Student: A tyrosine stands out in this site, an aromatic ring on a helix crowded with lysines. What does a binder have to offer a surface like that? The target is a glycosyltransferase, or perhaps one domain of it. Target sequence: MILRKFWVKLIKTFKFLPQKFYVKHYYEYYTGKKLDYNNPIEFNQKLSWYKVFYRNPLLPKLVDKYAVREFVEEKIGKQYLNDCIGVYNSPKEIDWDKLPEKFVIKGVHGCNFNLVVTDKSKVNKTKANLKMYKWLNKNQYYRGGLEWAYKNVKPRLIIEQFMQDEITNDLIDYKFYCFDGEPKFLIAQSDTLGKYFYSLNWEEMPFGWKKKDPNKINKPTNFNELIDLSKKLSEGFPFVRVDFYSVNGSSVFGEMTFYPTDARKEFYPEKYNKIVGDYFKLPLI
The binder is a minibinder of 66 residues, built from three helices and an acidic tail. Starting binder sequence: QKFTKSEIRTFYHIVKVLVEEYGKQHNQDFAVSMIDLIFSLMDKEELDELFDLMDSDGFDIDDDDE

The two are predicted to dock like this:
């Protein structure tokens, strides 16, 4: 544990080195496997290649949690977007009195920049303010494994309406792994139910994360719509994960992710890392 | 004009007091305004140092309900 934190800090110190060098050693450290950029085989090896060589200029817009909304509206329509209460350059721009009882504050520019509020009257505004300033001072590219899409995303805050399915009292995330417009499988997950891998026929996949969760997640009534929307949003990208929610049977766009797990988390059984990697056709440079 | 390390440590202690003593319901607007002011005076490197002090001190700004 202490040696791991030291190695992570040491590796981050080397971020002044070429991205190609840093990403190779970051991948090899976390997985214990070799990365050959000339012949990546497994899914995470291809994702590591993707960080370095896939420079589609659209990516910074697509990973920005606010800017992505224009792309989503153009491709599938604004009815699939959650309500945006506001976008802010600083916490001092937020008028708390105008906020509803429930909402979510997010940093647009990275992962895990989230504050869920289910009762505004109980929020410690001072701690919330500090949290938001801390997020705004971070750059996801340098904070993580040099995920290029985030390098130039301007730090901002977005506040969105709180979402919860009224029957389950949960918000289940449906994460479609898509390869050039073709979803191959999804991960359905929530904080309360765990993470489950499903086919497009809602059958349990023969692979997943190493730790299996004991419950299951039921197929959403709008599943066929989610498949169709994921095809439309993923068309033209060698790989993208497209996330949706189902709220009372309605489809809601979540996010687009190009480097799931920062290319570190492997599938089990082991053979599926190559099998999933085979879906991922890297473009010629 | 850059702040010294001693001055940044002082700002951190002020922020800590604002959170612990004035972050209650009745004083939140004051605490938030003072934090906004303090952070408006600092550049990115100074803010990084303040947040590093916060992390090393184990000062909890997360309700940590992940």
């Amino acid at each position: 544990m202490i040696l791991r934190k030291f190695w992570v800090k040491l590796i981050k110190t080397f971020k002044f080195l070429p991205q190609k060098f840093y990403v190779k050693h970051y991948y090899e450290y976390y997985t214990g496997k070799k990365l050959d950029y000339n012949n990546p085989i497994e899914f995470n090896q291809k994702l590591s290649w993707y960080k370095v060589f896939y420079r589609n200029p659209l990516l910074p817009k697509l990973v920005d949690k606010y800017a992505v909304r224009e792309f989503v509206e153009e491709k599938i329509g604004k009815q699939y977007l959650n309500d945006c209460i506001g976008v802010y350059n600083s916490p001092k721009e937020i008028d708390w009195d105008k906020l509803p009882e429930k909402f979510v504050i997010k940093g647009v520019h990275g992962c895990n920049f989230n504050l869920v509020v289910t009762d505004k009257s109980k929020v410690n505004k001072t701690k919330a303010n500090l949290k938001m300033y801390k997020w705004l001072n971070k750059n996801q590219y340098y904070r993580g494994g040099l995920e290029w899409a985030y390098k130039n995303v301007k730090p901002r805050l977005i506040i969105e309406q709180f979402m919860q399915d009224e029957i389950t009292n949960d918000l289940i995330d449906y994460k479609f792994y898509c390869f050039d417009g073709e979803p191959k499988f999804l991960i359905a997950q929530s904080d309360t139910l765990g993470k489950y891998f499903y086919s497009l026929n809602w059958e349990e996949m023969p692979f997943g994360w190493k730790k299996k969760d004991p419950n299951k997640i039921n197929k959403p009534t709008n599943f066929n719509e989610l498949i169709d929307l994921s095809k439309k949003l993923s068309e033209g990208f060698p790989f993208v994960r497209v996330d949706f929610y189902s709220v009372n049977g309605s489809s809601v766009f979540g996010e687009m992710t190009f480097y799931p797990t920062d290319a570190r988390k492997e599938f089990y059984p082991e053979k599926y890392n190559k099998i999933v990697g085979d879906y991922f056709k890297l473009p010629l440079i | 004009q850059k702040f010294t390390k001693s001055e940044i440590r002082t700002f951190y202690h002020i922020v800590k007091v604002l959170v612990e003593e004035y972050g209650k319901q009745h004083n939140q607007d004051f605490a938030v305004s003072m934090i906004d002011l303090i952070f408006s005076l600092m550049d990115k490197e100074e803010l990084d140092e303040l947040f590093d002090l916060m992390d090393s001190d184990g000062f909890d700004i997360d309700d940590d309900d992940e």

Tutor: The structures and the binding outcomes here are all computed, not measured in a laboratory. The tyrosine is the target's Tyr133. Around it lie the target's Lys92, Leu130, Lys134 and Asn137, with Lys125, Thr126, Lys127 and Lys131 further along. In the starting model, the binder's Phe39 and Phe51 rest against Tyr133, and its Asp36 hydrogen-bonds to it. Each trial is compared with the baseline, the best design so far by prediction.

Student: The first trial makes Gln28→Arg/Asp62→Thr. The binder's Gln28, on helix 2, touches the target's Lys125 and its side chain hydrogen-bonds to that residue's backbone. The binder's Asp62, in the tail, forms a salt bridge with the target's Lys131. What happens?

Tutor: The variant is predicted to bind far worse, so the starting design remains the baseline. The model doesn't settle on a reliable way of docking, which leaves no new contacts to read. One possible reason is that Arg28 would bring a positive charge close to Lys125, which is also positive.

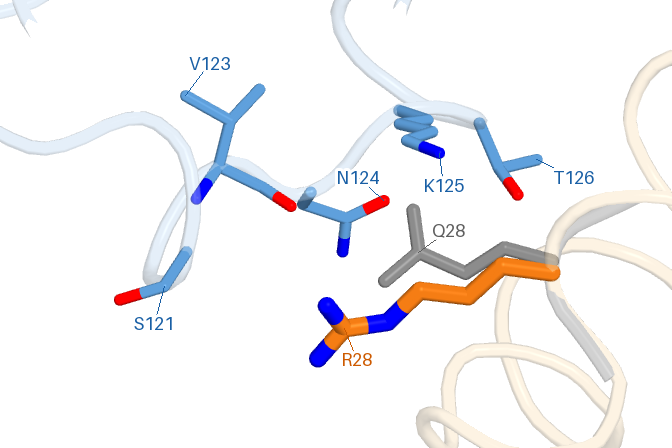
Close-up of Gln28→Arg laid onto the earlier design's pose, with the old side chain gray, the new one orange, and the target's residues, including Lys125 and Thr126, blue. Dashes in these pictures mark polar contacts in a single prediction; a bond that most other predictions lack is treated as absent in the text.

Student: Next comes Asp48→Ala/Asp62→Ser. The binder's Asp48, on helix 3, hydrogen-bonds to the target's Asn137, and Asp62 still has its salt bridge with Lys131. Both substitutions take away an acid.

Tutor: This pair comes out ahead in the prediction and becomes the baseline. Ala48 and Ser62 have only slight contact with Asn137 and Lys131. Nearby, the binder's Lys44 loses its side-chain hydrogen bond to Asn137's backbone, and Leu47 moves off Asn137. With so much lost, the contacts don't explain the gain, and the two substitutions can't be credited separately.

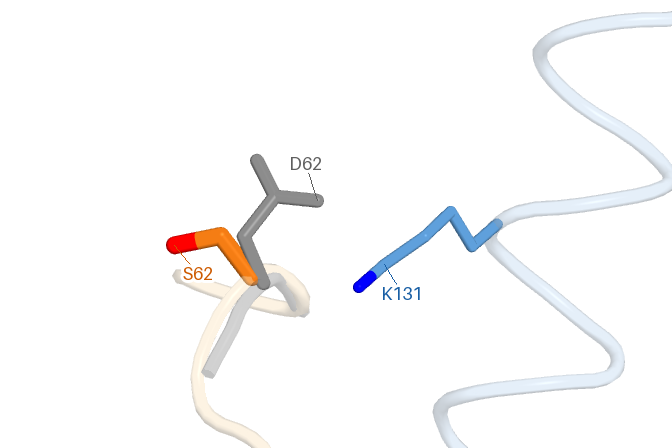
Close-up of Asp62→Ser beside the target's Lys131.

Student: On that new baseline, the trial is Asp29→Gly/Phe51→Ile. The binder's Asp29, on helix 2, has a salt bridge with the target's Lys125. Phe51, on helix 3, lies against Tyr133, Lys134 and Asn137.

Tutor: Predicted binding is much weaker, and the baseline stays. Gly29 no longer holds Lys125, while Ile51 keeps Lys134 and Asn137 but loses Tyr133. The binder's Met54 picks up Leu130 and Lys134 without making up the difference. Glycine has no side chain to carry a charge, so the lost salt bridge may be part of the cause.

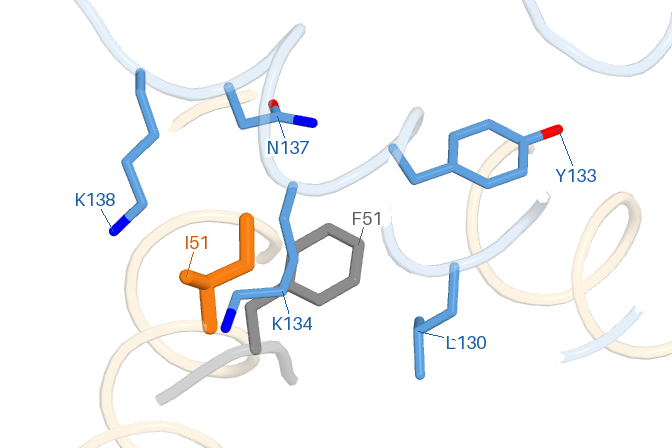
Close-up of Phe51→Ile near the target's Tyr133, Lys134 and Asn137.

Student: Then Asp36→Arg/Phe51→Leu. The binder's Asp36, in the middle of helix 2, touches the target's Lys92 and Tyr133 and hydrogen-bonds to Asn129 and Tyr133. Phe51 has the same three neighbors as before.

Tutor: It scores far below the baseline, which is kept. Again the prediction gives no dependable docked arrangement, so the fate of each contact is unknown. Arg36 would swap a negative charge for a positive one beside Lys92, a likely source of repulsion.

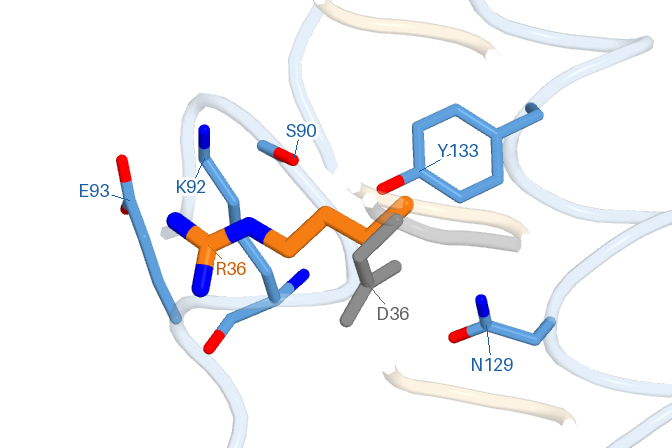
Close-up of Asp36→Arg laid onto the earlier design's pose, near the target's Lys92, Asn129 and Tyr133.

Student: What about Val19→Ala/Asp36→Gly? The binder's Val19, on helix 1, sits against the target's Thr126, Lys127 and Leu130. Asp36 has the contacts just described.

Tutor: The double variant is predicted to bind far more weakly, and the baseline doesn't change. Ala19 only grazes Thr126 and Leu130, and Gly36 has little left but a brush with Tyr133. The binder's Ala31, Ile35 and Phe51 each lose a contact too. Both new residues are smaller, so they probably cover less of the target, and Gly36 also lacks the acid.

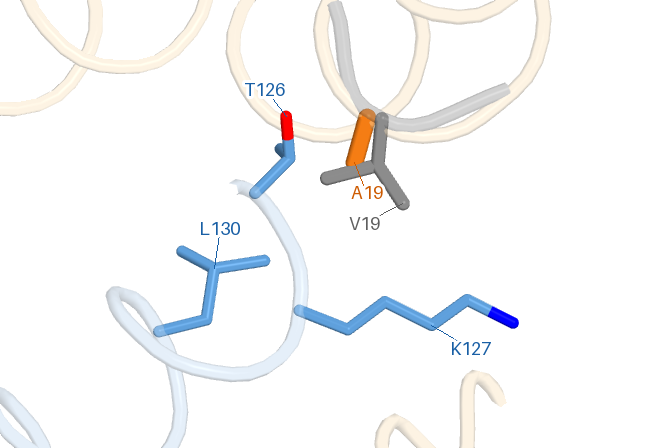
Close-up of Val19→Ala near the target's Thr126, Lys127 and Leu130.

Student: The next trial is Phe11→Arg/Ile61→Leu. The binder's Phe11, on helix 1, has no lasting contact with the target. Ile61, in the tail, touches the target's Leu130 and Lys131.

Tutor: It falls far behind in the prediction, and the baseline holds. Yet Leu61 keeps both of its neighbors, Arg11 still makes no lasting contact, and Met54 even gains Leu130. The interface doesn't explain the loss. Perhaps Phe11 helps hold the binder's own helices together, a role a charged arginine would fill poorly.

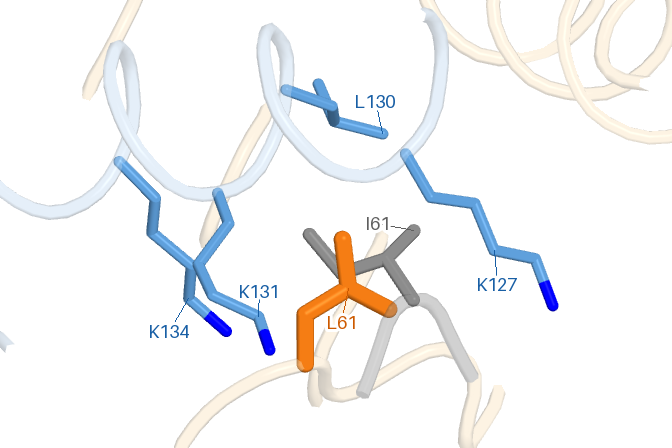
Close-up of Ile61→Leu near the target's Leu130 and Lys131.

Student: Ile61→Leu returns on the same baseline, now as Leu47→Val/Ile61→Leu. The binder's Leu47, on helix 3, has only a light touch on the target's Asn137.

Tutor: This time the variant is predicted to bind better, and it becomes the baseline. Val47 now sits firmly against Asn137. Leu61 keeps Leu130 and Lys131 and adds a hydrogen bond from its own backbone to Lys131. The binder's Asp63 gains a salt bridge with Lys131, and Val32 and Ile35 reach Thr126, while Val19 and Ala31 leave it and Phe51 leaves Asn137. With so many shifts, neither substitution can claim the gain. But Ile61→Leu was also in the previous trial, so the contrast between the two lies in their partners.

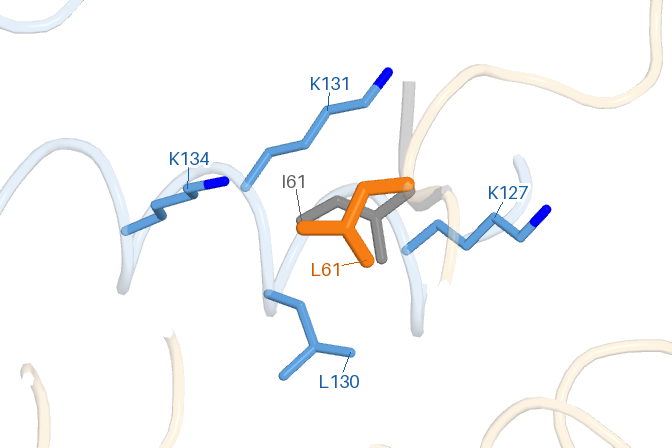
Close-up of Ile61→Leu, now paired with Leu47→Val, near the target's Leu130 and Lys131.

Student: Now Asp36→Trp/Asp55→Arg. Asp36 touches Lys92 and hydrogen-bonds to Asn129 and Tyr133. The binder's Asp55, on helix 3, has a salt bridge with the target's Lys134.

Tutor: Predicted binding is far weaker, so the baseline stands. No trustworthy pose emerges, and the new side chains can't be assigned partners. Both substitutions remove an acid near a lysine, and Arg55 would set a positive charge near Lys134, which may repel it.

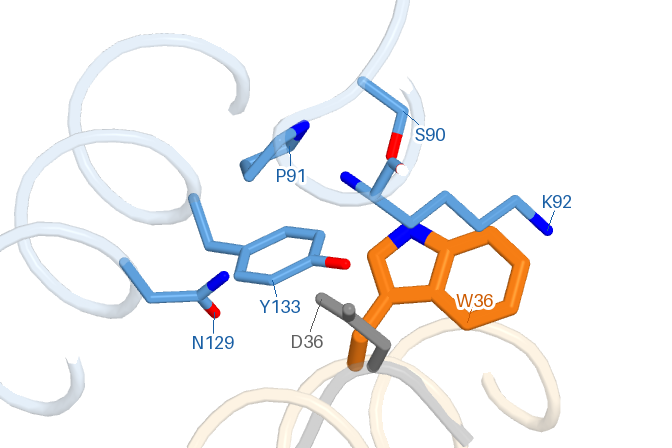
Close-up of Asp36→Trp laid onto the earlier design's pose, near the target's Lys92, Asn129 and Tyr133.

Student: Consider Ile35→Ala/Ser62→Gly. The binder's Ile35, on helix 2, touches the target's Thr126, Leu130 and Tyr133. Ser62 hydrogen-bonds through its backbone to Lys127.

Tutor: The result is predicted to be far worse, leaving the baseline as it was. Ala35 keeps only faint contact with Thr126 and Leu130, and Gly62 just meets Lys131. Val19 and Gln28 find new hydrogen bonds, but Asp29 loses its salt bridge and Asp36 its bond to Asn129. Alanine is much smaller than isoleucine, so a thinner greasy contact is a plausible reason.

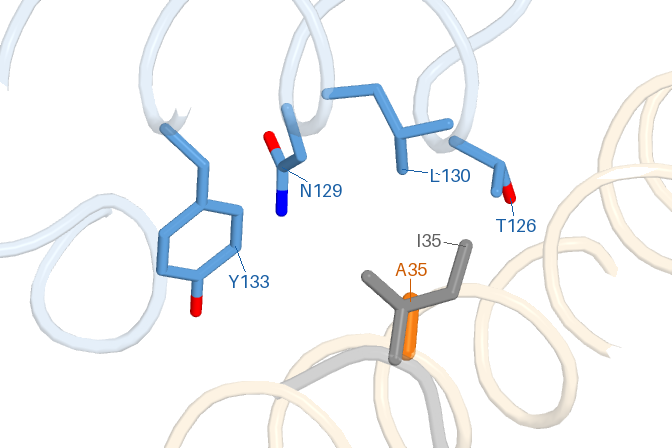
Close-up of Ile35→Ala near the target's Thr126, Leu130 and Tyr133.

Student: Could a larger aromatic do something at position 51? The trial is Phe51→Trp/Asp64→Asn. Phe51 touches Tyr133 and Lys134, and the binder's Asp64, in the tail, has a salt bridge with the target's Lys127.

Tutor: It scores far below the baseline, which remains. Trp51 actually touches more of the target, adding Leu130 and Asn137, so contact at that position doesn't account for the loss. Asn64 is left with a weak brush against Lys127. Asparagine has no charge to pair with a lysine, which may contribute.

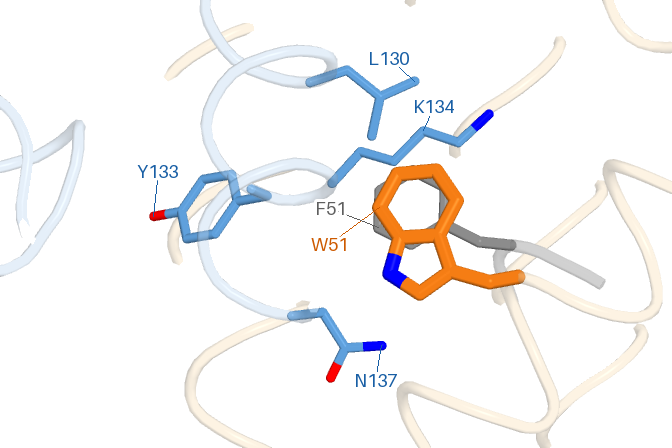
Close-up of Phe51→Trp near the target's Leu130, Tyr133, Lys134 and Asn137.

Student: Next, Lys44→Gln/Val47→Tyr. The binder's Lys44, on helix 3, touches the target's Asn137 and hydrogen-bonds to it through its backbone. Val47 sits against the same asparagine.

Tutor: The variant comes out far behind in the prediction, with no change of baseline. Gln44 and Tyr47 both have only loose contact with Asn137, though Tyr47 also skims Tyr133. Tyrosine is much bulkier than valine and may crowd this spot.

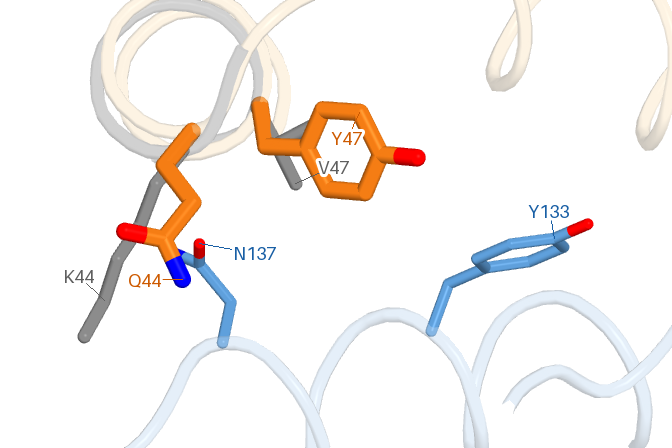
Close-up of Val47→Tyr and Lys44→Gln near the target's Tyr133 and Asn137.

Student: Then Gly23→His/Asp64→Gln. The binder's Gly23, in the loop before helix 2, lightly meets the target's Asn124 and Thr126. Asp64 has its salt bridge with Lys127.

Tutor: This is predicted to bind much more weakly, and the baseline is retained. His23 keeps a light touch on Asn124, and Gln64 drifts to the edge of Lys122. The binder's Tyr22 gains Asn124, Lys125 and Thr126, but Gln28 and Asp29 both let go of Lys125. Glutamine is uncharged, so it can't replace the salt bridge to Lys127, a likely part of the cost.

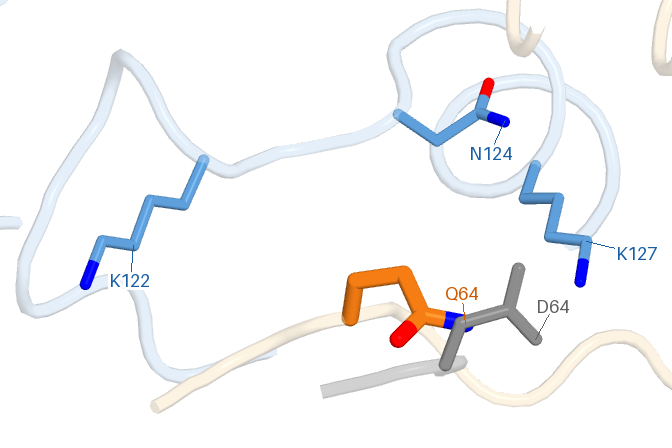
Close-up of Asp64→Gln near the target's Lys122, Asn124 and Lys127.

Student: Here is a pair away from the interface, Met34→Ile/Glu66→Asn. Neither the binder's Met34, on helix 2, nor its last residue, Glu66, holds a lasting contact with the target.

Tutor: Predicted binding is stronger, and this variant becomes the baseline. Ile34 still makes no lasting contact, and Asn66 only skims the target's Val116. Elsewhere, the binder's Asp60 gains a backbone hydrogen bond to Lys127, while Asp63 loses its salt bridge with Lys131. Those changes don't clearly explain the gain, and the pair can't be separated.

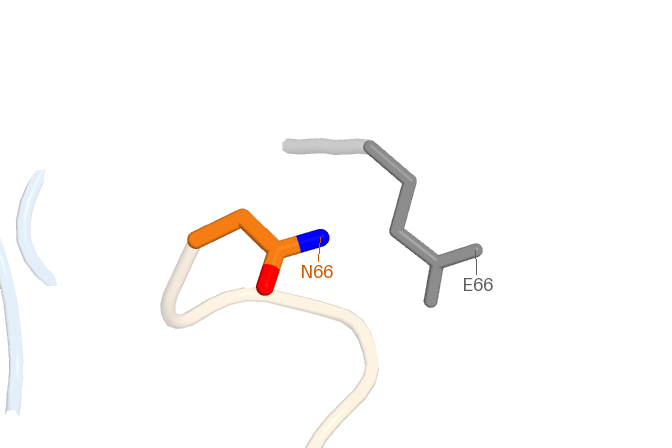
Close-up of Glu66→Asn, the old binder laid onto the new pose, with no target residue close enough to be drawn.

Student: On that baseline, try Lys24→Gln/Phe51→Met. The binder's Lys24, in the loop before helix 2, grazes the target's Asn124. Phe51 touches Tyr133 and Lys134.

Tutor: It is predicted to bind far worse, and the baseline stays in place. Met51 keeps both Tyr133 and Lys134, and Gln24 still grazes Asn124. Ile35 loses Leu130 and Asp60 its bond to Lys127, while Val19, Val32 and Met54 each gain a contact. Methionine is greasy but not aromatic, which may matter beside Tyr133, though the contacts alone don't show it.

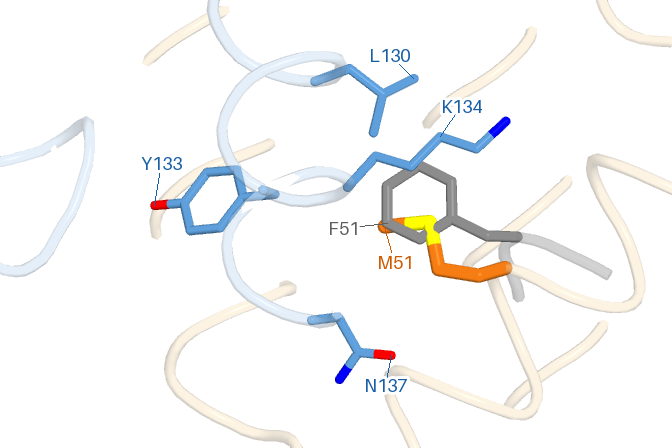
Close-up of Phe51→Met near the target's Leu130, Tyr133, Lys134 and Asn137.

Student: What follows from Asp55→Gly/Ser62→Gly? Asp55 has its salt bridge with Lys134, and Ser62 has a slight contact with Lys131.

Tutor: The pair scores below the baseline, a clear loss but not among the largest, so it isn't carried forward. Gly55 has no lasting contact, while Gly62 gains a backbone hydrogen bond to Lys131. Asp60 loses its bond to Lys127. The missing negative charge opposite Lys134 is a reasonable suspect.

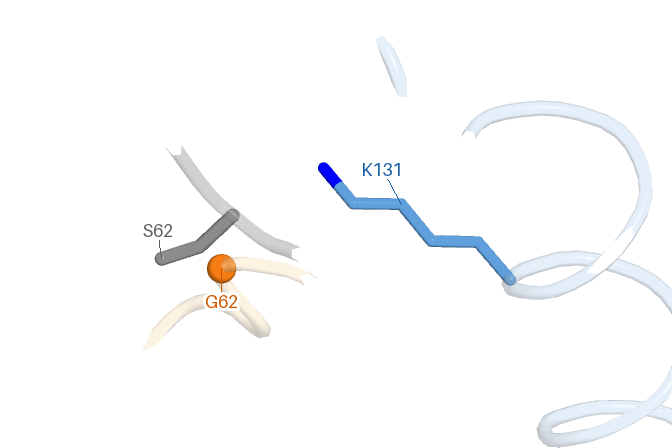
Close-up of Ser62→Gly beside the target's Lys131.

Student: Now Gln28→Ile/Asp36→Ala. Gln28 touches Lys125 and hydrogen-bonds to its backbone, while Asp36 touches Lys92 and hydrogen-bonds to Asn129 and Tyr133.

Tutor: Predicted binding is far weaker, and the baseline is unchanged. The model is too unsure of the docking to show what replaces those contacts. Neither new side chain can hydrogen-bond, so the lost polar links probably count against it.

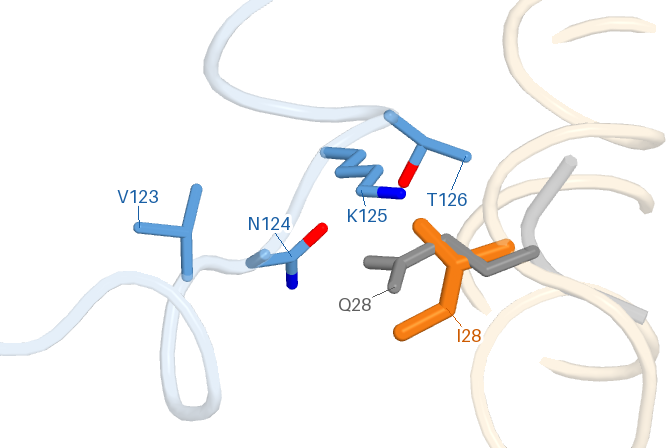
Close-up of Gln28→Ile laid onto the earlier design's pose, near the target's Lys125 and Thr126.

Student: And Lys5→Glu/Val32→Ala? The binder's Lys5, on helix 1, has no lasting contact with the target. Val32, on helix 2, touches Lys125 and Thr126.

Tutor: This lands far behind in the prediction, and the baseline stays. Ala32 only skims Thr126 and Asn129, Glu5 remains without a lasting contact, and Asp60 loses its bond to Lys127. Alanine's smaller side chain likely fills less space here, though Lys5→Glu may also contribute.

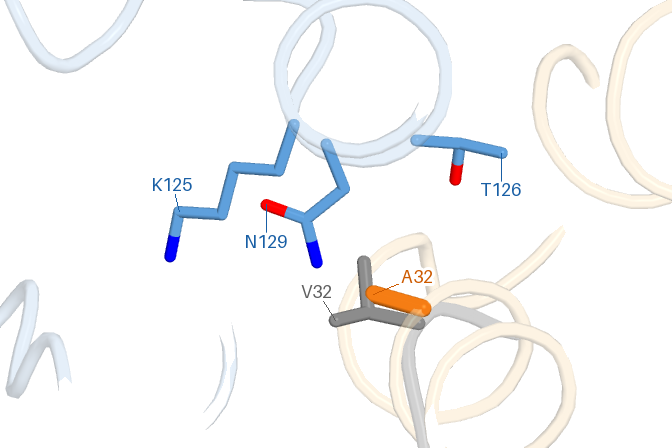
Close-up of Val32→Ala near the target's Lys125, Thr126 and Asn129.

Student: So which design is the overall best?

Tutor: It is the variant that gained Met34→Ile/Glu66→Asn, which also carries Asp48→Ala, Asp62→Ser, Leu47→Val and Ile61→Leu. It is predicted to bind far better than the starting design. Final binder sequence: QKFTKSEIRTFYHIVKVLVEEYGKQHNQDFAVSIIDLIFSLMDKEEVAELFDLMDSDGFDLSDDDN

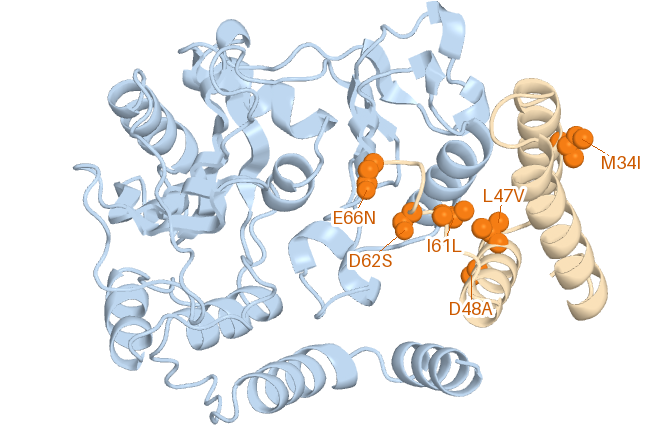
The whole final complex, with the target pale blue, the binder pale orange, and the side chains that differ from the start shown as orange spheres.

Student: What does this target want from a binder?

Tutor: The predictions favor a greasy strip flanked by well-placed acids. On the binder, Val15, Val19, Val32, Ile35, Phe39 and Leu61 cover the target's Thr126, Leu130, Tyr133 and the greasy parts of its lysines. Trimming position 19, 32 or 35 to alanine went with large predicted losses, always alongside another substitution. Phe51 is best kept: Ile, Leu, Trp and Met all came in far worse predictions, though never alone, and the contacts don't fully say why.

The acids answer the lysines: Asp29 for Lys125, Asp55 for Lys134 and Asp64 for Lys127. Asp36 meets Lys92, Asn129 and Tyr133, and all four of its replacements sat in far weaker predicted binders. Gln28 suits Lys125's backbone better than Arg or Ile, as far as paired trials can tell. A small greasy residue at 47 looks better beside Asn137 than tyrosine.

Not every acid is needed, since Asp48 and Asp62 were replaced together in a predicted gain. What to avoid is adding positive charge near the lysines, shrinking the greasy strip, or judging a substitution by its contact list alone.